The target is the Arp2/3 complex 41 kDa subunit from Rotaria, or possibly one domain of it.

Target sequence: MTEVHSFGNLPVIAHAWNKDRTQIAVSLGKNDVRIYQKQAGKWRLIHTLSEHLSRILAIDWAPTTNRIVSASADYNAYVWSFENNVWKQQMVELQRTSRAVCRAKWSPNENKFAIGSSDKNVGICYYETEQRFWAAEMIKKNQNQLLLVLHGIQIIN

Starting minibinder sequence: SVFDAIEAQARAALAAVEAENPDIRIRFIPGSGEWNVIEDEDGGYIIIFRFRIEVEDADGDVTTYEAEYAVYIPPAVVPRVDFRR

Backbone model:
Amino acid sequence: MTEVHSFGNLPVIAHAWNKDRTQIAVSLGKNDVRIYQKQAGKWRLIHTLSEHLSRILAIDWAPTTNRIVSASADYNAYVWSFENNVWKQQMVELQRTSRAVCRAKWSPNENKFAIGSSDKNVGICYYETEQRFWAAEMIKKNQNQLLLVLHGIQIIN
Amino acid sequence: SVFDAIEAQARAALAAVEAENPDIRIRFIPGSGEWNVIEDEDGGYIIIFRFRIEVEDADGDVTTYEAEYAVYIPPAVVPRVDFRR
Repeated sequence: MTEVHSFGNLPVIAHAWNKDRTQIAVSLGKNDVRIYQKQAGKWRLIHTLSEHLSRILAIDWAPTTNRIVSASADYNAYVWSFENNVWKQQMVELQRTSRAVCRAKWSPNENKFAIGSSDKNVGICYYETEQRFWAAEMIKKNQNQLLLVLHGIQIIN
Repeated sequence: SVFDAIEAQARAALAAVEAENPDIRIRFIPGSGEWNVIEDEDGGYIIIFRFRIEVEDADGDVTTYEAEYAVYIPPAVVPRVDFRR
């Protein structure tokens, strides 16, 4: 018997914690990223990141640099940096992709991140310091973790 | 309870991944579950289930991962939900 009992709940496909788990970024089936902070034992919505044109499929939070990457069915990814009490965004230049971006994970050094598209292609994204933008190099690789994300399982380590 | 249902949903998702990728096996590690419950301002709830899995690849190599499965309960559904643990 493999049927799952449901109470009308909805899987949250994308979420990520900050370093000390005092803040969480989530997408609730819409095109924004909501950031909640624990304050005096209660969680409060403190920021909303609104740039995507479609449902968020992936979020990752770099613990040291405090950057967030978000990726969406709108074929875009954004890098968010917290500066002067606001989250500032930069679009990742994804050349010639028409596929939904459904995975994003920072490298351990946080100077790069990997993205996965729905066709199981992988991109390595890096900051081009001379040109001052995030660029992507697409490579042809299959990743078993992409299937977990497509079924709502987020890998933490 | 809602927690039992969410765990069942997470386990079903793991089983679906296994079925779609015959080169791996996924084992849920018993007793590894942890919960975070976030009450949204509109009265809905975000529930985060954290657990550990072992993934065995085609070569027999086993890797342990920490994983999370998250659920949103809209405010309209909350009165029908059993939050007992």

Nothing here has been measured: all structures and all effects on binding are a model's predictions.

The first design mutates the binder's valine 71 to histidine, and against the parent sequence it is predicted to lose on affinity. Val71 sits on the binder's fourth strand and only grazes the target loop from Asn9 to Val12. The variant has no reliably placed complex. One inference is that a larger, polar ring fits poorly beside this loop, and valine stays.

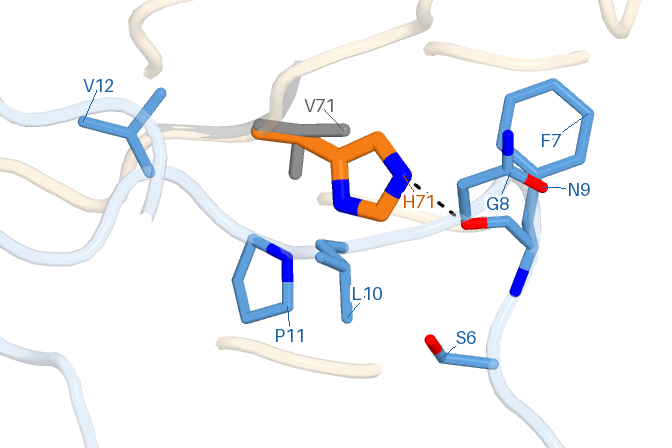
Valine 71 to histidine beside target residues Ser6 to Val12, with the old side chain gray, the new one orange and the target blue. Each close-up shows one of several predicted models, with close polar atoms joined by dashes; the discussion ignores those that don't recur across predictions.

Provided glutamate 20 is changed to aspartate, the binder's hold on the target is expected to stay about the same. Glu20, in the first helix, hydrogen bonds to the target's His151 and rests against it. The shorter aspartate gives up the packing but keeps the bond, which may be the more useful contact. The parent sequence is unchanged.

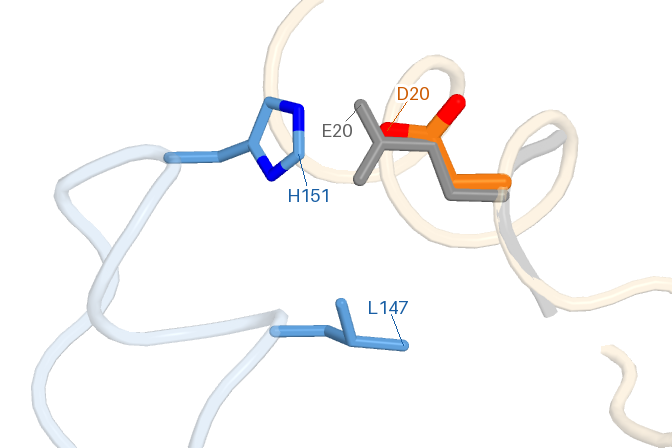
Glutamate 20 to aspartate, with the target's Leu147 and His151.

Mutating glutamate 39 to lysine and glutamate 66 to lysine produces predicted binding equivalent to that of the parent sequence. Position 39, on the second strand, only brushes the target's Trp43 with either charge. On the fourth strand, Lys66 keeps the backbone hydrogen bond to the target's Ile156 and adds packing there, while a bond to Asn157 disappears. Neither charge reversal is carried forward.

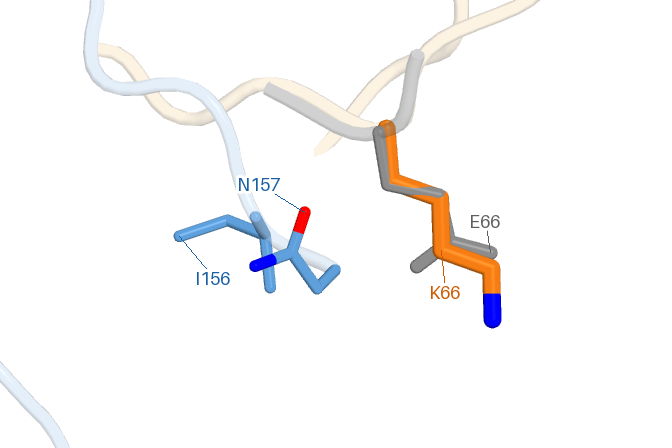
Glutamate 66 to lysine, with the target's Ile156 and Asn157.

In the glutamate 66 to serine design, the binder's modelled hold is essentially unchanged. Serine also loses the bond to the target's Asn157 and retains the one to Ile156. That remaining bond joins backbone to backbone, which probably explains why a much smaller side chain serves equally well. The parent sequence keeps glutamate.

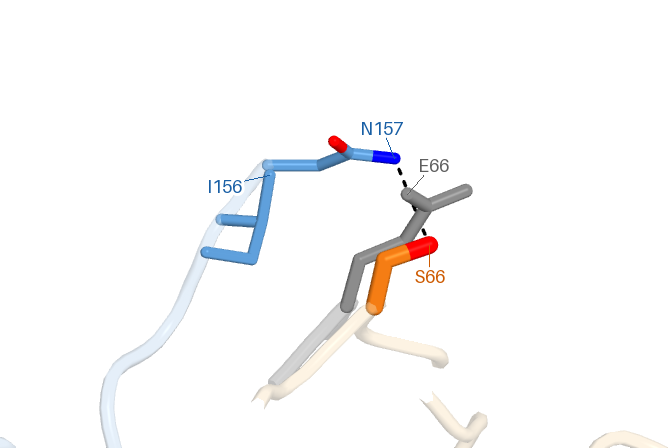
Glutamate 66 to serine, with the target's Ile156 and Asn157.

When introduced together, alanine 8 to valine and glutamate 68 to valine are predicted to impair binding severely. Ala8, in the first helix, has no lasting contact with the target. Glu68, on the fourth strand, hydrogen bonds to the target's His15 and Trp17, forms a salt bridge with Arg21 and pairs its backbone with Gln154. Valine can supply none of those side-chain bonds, making it the likelier cause, although the pair is not separated and the variant has no dependable structure. Both mutations are dropped.

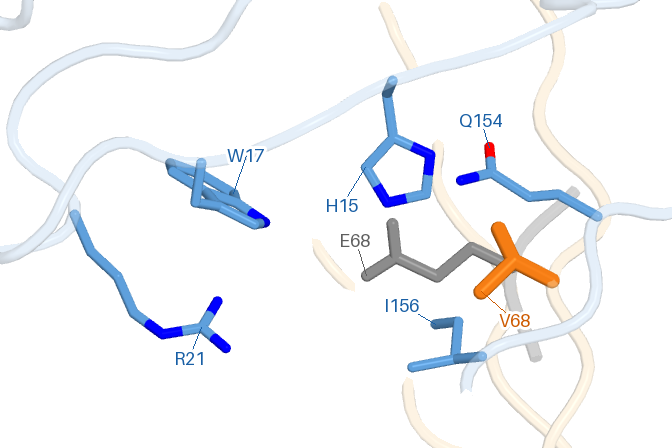
Glutamate 68 to valine, with the target's His15, Trp17, Arg21, Gln154 and Ile156.

The predicted outcome for leucine 14 to methionine with alanine 67 to valine, relative to the parent sequence, is a wash. In the helix, Met14 mostly lets go of the target's Ile153, which leucine packs against. On the fourth strand, Val67 reaches further than alanine and settles against the target's Ile153, Gln154 and Ile155. These changes may offset each other, though contacts also shift elsewhere. Neither is kept.

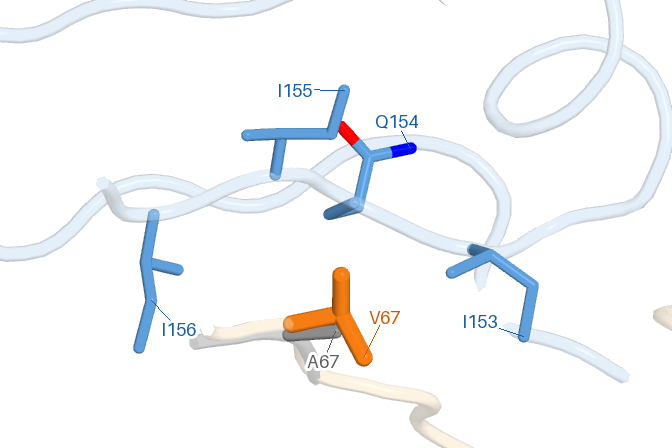
Alanine 67 to valine, with target residues Ile153 to Ile156.

Against the parent sequence, the design with alanine 13 to asparagine and isoleucine 46 to leucine loses on computed affinity. Ala13 lies on the helix face that meets the target's His151 and Ile153, and Ile46, on the third strand, packs against the target's Leu28 and Tyr36. Asparagine may crowd the first site, or leucine's different branching may disturb the second. With no trustworthy model of this complex, the cause stays open, and both are discarded.

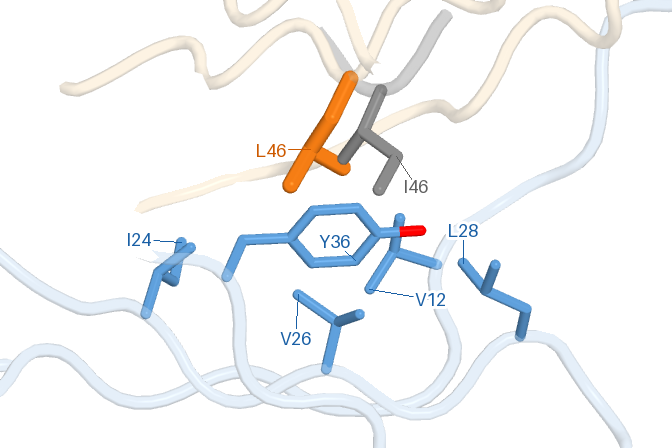
Isoleucine 46 to leucine, with the target's Val12, Ile24, Val26, Leu28 and Tyr36.

With glutamate 66 mutated to leucine, the binder's grip is expected to hold roughly steady. Leucine preserves the backbone bond to the target's Ile156 and packs against that residue, but loses the bond to Asn157. Acidic, basic, small polar and hydrophobic side chains now all appear tolerated here. The parent sequence stands.

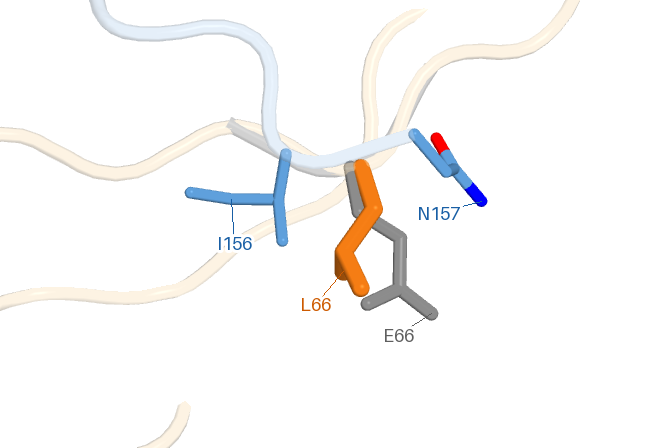
Glutamate 66 to leucine, with the target's Ile156 and Asn157.

Glutamate 39 to serine, compared with the parent sequence, gives much the same predicted binding. Both side chains leave position 39 in only glancing contact with the target's Trp43, so there seems to be little to lose. A new salt bridge between the binder's Asp42 and the target's Arg34 brings no evident benefit, and glutamate is retained.

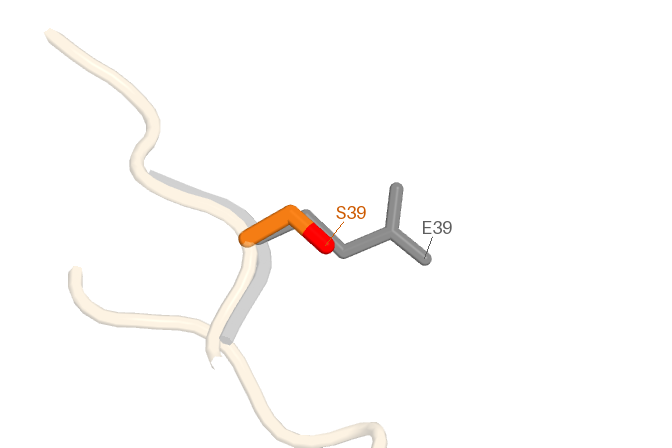
Glutamate 39 to serine, with no target residue near enough to be drawn.

In the design combining glutamate 68 to valine with proline 74 to histidine, the binder's modelled hold is far weaker. Pro74, in the loop after the fourth strand, scarcely reaches the target's Gly8, whereas Glu68 supplies the polar network with the target's His15, Trp17 and Arg21. No reliable complex emerges. Valine 68 has now accompanied a large loss with different partners, which points to the missing carboxylate without isolating it. Both mutations are set aside.

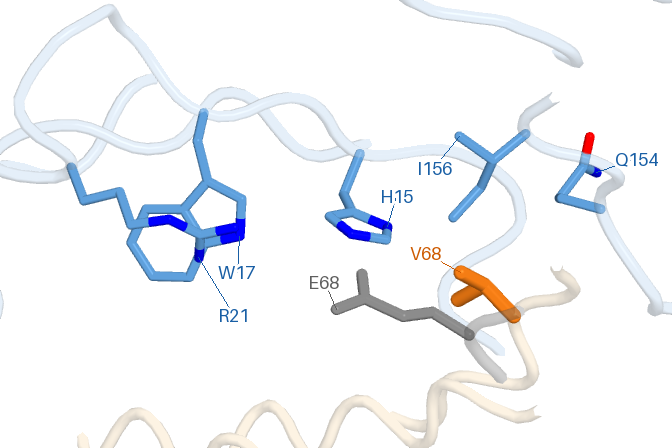
Glutamate 68 to valine, shown again among the target's His15, Trp17, Arg21, Gln154 and Ile156.

Introducing aspartate 40 to threonine and glutamate 66 to tyrosine is predicted to improve binding. On the second strand, Thr40 still packs against the target's Tyr36 but gives up aspartate's hydrogen bond to it and the salt bridge with Arg34. Tyr66 keeps only the backbone bond to the target's Ile156, while the binder's Glu41 gains packing on the target's Leu45. These contacts do not readily explain the gain, and neither mutation can be credited alone. This design becomes the parent sequence.

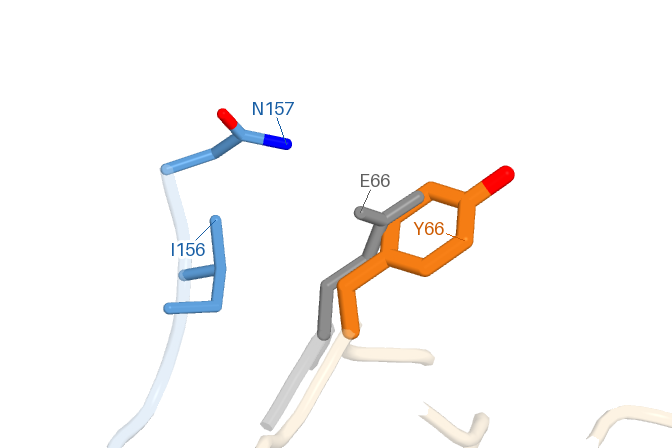
Glutamate 66 to tyrosine, with the target's Ile156 and Asn157.

For alanine 67 to leucine with tyrosine 69 to leucine, the computed outcome against the new parent sequence is a heavy loss. Both lie on the fourth strand, where Ala67 skims the target from Ile153 to Ile156 and Tyr69 covers the target's Gly152 and Ile153. Leucine may be too bulky at 67, or a poor substitute at 69 for a flat ring lying over glycine. The variant cannot be placed with confidence, and neither mutation is kept.

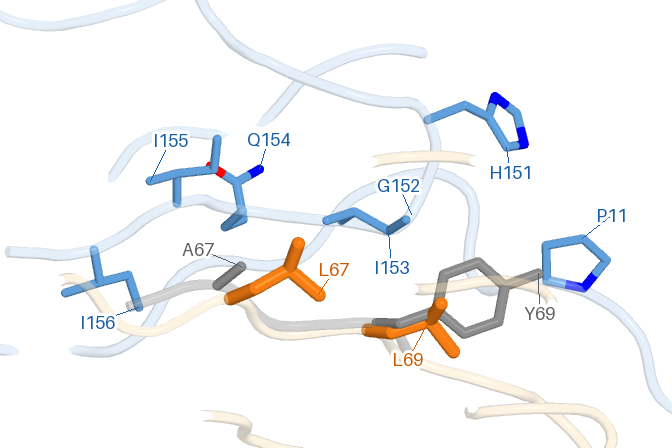
Tyrosine 69 to leucine and alanine 67 to leucine, with the target's Pro11 and His151 to Ile156.

Against the parent sequence, the design with alanine 5 to lysine and arginine 50 to asparagine is predicted to lose on affinity. Lys5, in the helix, abandons alanine's packing on the target's Phe7. On the third strand, Asn50 removes a positive charge close to the target's Arg21, but has only slight contact with Arg21 and Ile156. Any relief from repulsion seems to be outweighed, though it is unclear by which mutation. Both are dropped.

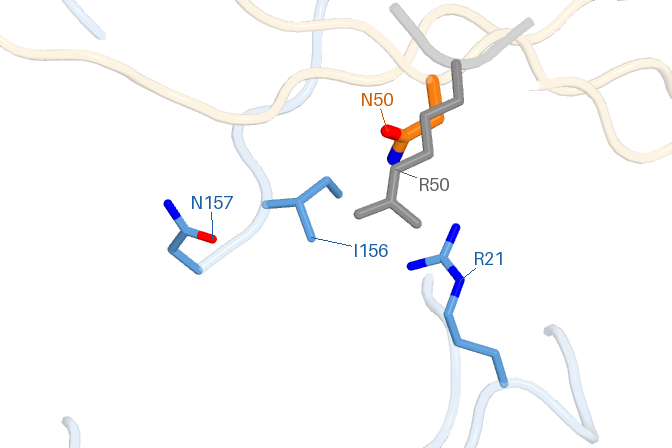
Arginine 50 to asparagine, with the target's Arg21, Ile156 and Asn157.

If isoleucine 48 goes to phenylalanine and tyrosine 69 to asparagine, the binder's hold is expected to loosen sharply. Ile48, on the third strand, fits against the target's Trp17 and Ile24, where a rigid ring might not have room. Asn69 removes the aromatic cover over the target's Gly152 and Ile153. There is no dependable structure to consult, but a second large loss involving Tyr69 suggests that its ring matters. The parent sequence keeps both original residues.

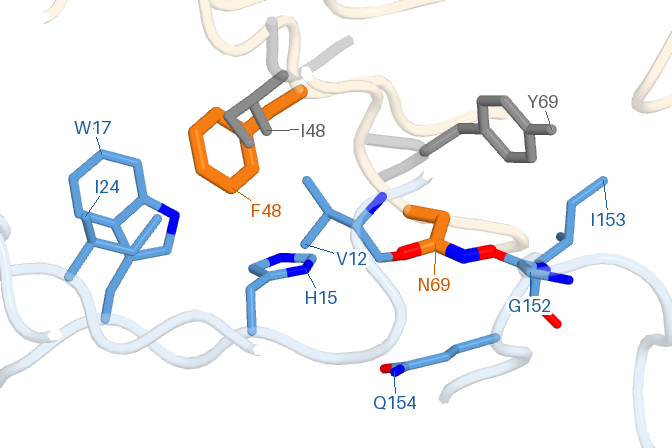
Tyrosine 69 to asparagine and isoleucine 48 to phenylalanine, with target residues including Trp17, Ile24, Gly152 and Ile153.

Glutamate 20 to aspartate, now made alongside Thr40 and Tyr66, produces tighter predicted binding than the parent sequence. As before, aspartate keeps the hydrogen bond to the target's His151 and sheds the packing, and the binder's Val17 and Asn21 also lose contact with the target's Leu147. The contacts offer no clear reason for a gain. Since this mutation was neutral earlier, its benefit may depend on the surrounding sequence or on variation between predictions. It is carried forward.

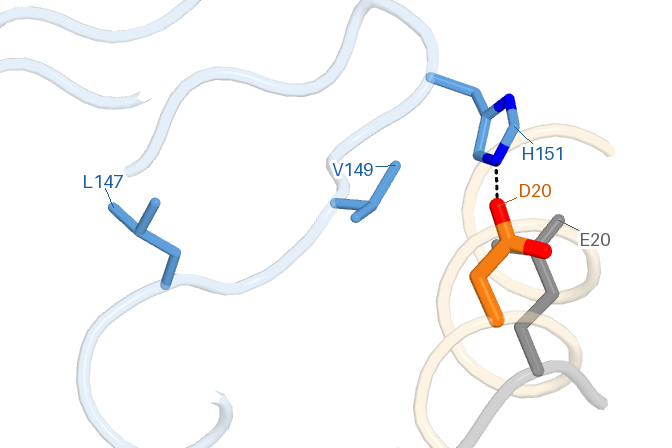
Glutamate 20 to aspartate, with the target's Leu147, Val149 and His151.

In the design with asparagine 36 to leucine and isoleucine 38 to methionine, the binder's modelled hold is stronger. Both are on the second strand. Leu36 replaces a polar amide against the target's Trp17, and the longer Met38 reaches Trp17 while keeping isoleucine's contacts with Ile24 and Trp43. The binder's Glu39 also gains a salt bridge with the target's Lys42 and a backbone bond to Trp43, although some packing is lost elsewhere, including Ala5 on the target's Phe7. Better hydrophobic cover of Trp17 is a plausible reason for the gain, and the mutations are kept as a pair.

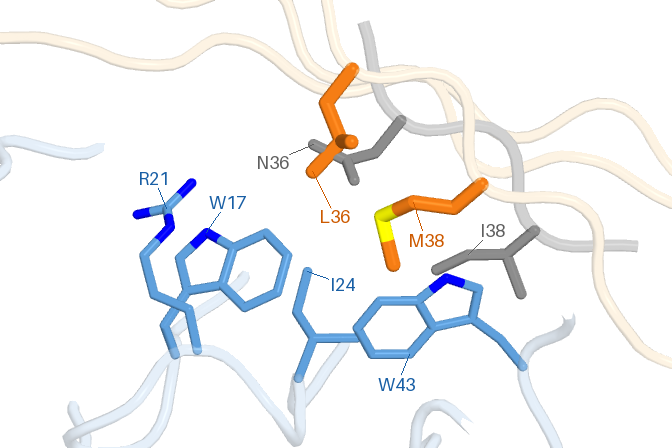
Isoleucine 38 to methionine and asparagine 36 to leucine, with the target's Trp17, Arg21, Ile24 and Trp43.

This last design is the best overall, carrying Asp20, Leu36, Met38, Thr40 and Tyr66. Its interface is modelled with confidence, and it is predicted to bind far better than the starting minibinder.

Final sequence: SVFDAIEAQARAALAAVEADNPDIRIRFIPGSGEWLVMETEDGGYIIIFRFRIEVEDADGDVTTYYAEYAVYIPPAVVPRVDFRR

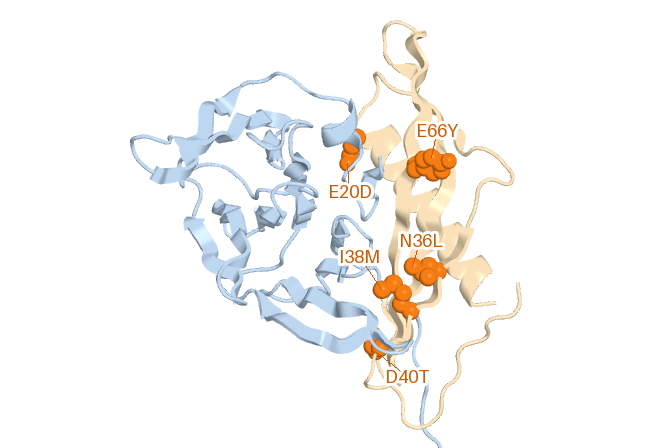
The final complex, with the target pale blue, the binder pale orange and the side chains that differ from the start as orange spheres.

For this target, the predictions favor a binder strand whose backbone bonds to the target's Ile156, Gln154, Val12 and Leu10, through binder positions 66, 68, 70 and 72. Along that strand they favor glutamate at 68 facing the target's His15, Trp17 and Arg21, tyrosine at 69 over Gly152 and Ile153, and compact residues at 67 and 71. Position 66 accepts varied side chains, as position 39 does in the starting background.

The target's Trp17, Ile24, Tyr36 and Trp43 appear to suit nonpolar, non-aromatic partners: Leu36, Met38, Ile46 and Ile48 in the binder. The binder's helix does well with small or aliphatic residues facing the target's His151 and Ile153, and an acidic residue at 20 bonding to His151. The salt bridge from position 40 to the target's Arg34 seems dispensable.

The predictions argue against histidine at 71 and, most strongly, against replacing Glu68 or Tyr69, although those two changes appear only in pairs. Lysine at 5, asparagine at 13 or 50, leucine at 46 or 67 and phenylalanine at 48 also call for caution, with the same uncertainty about individual blame.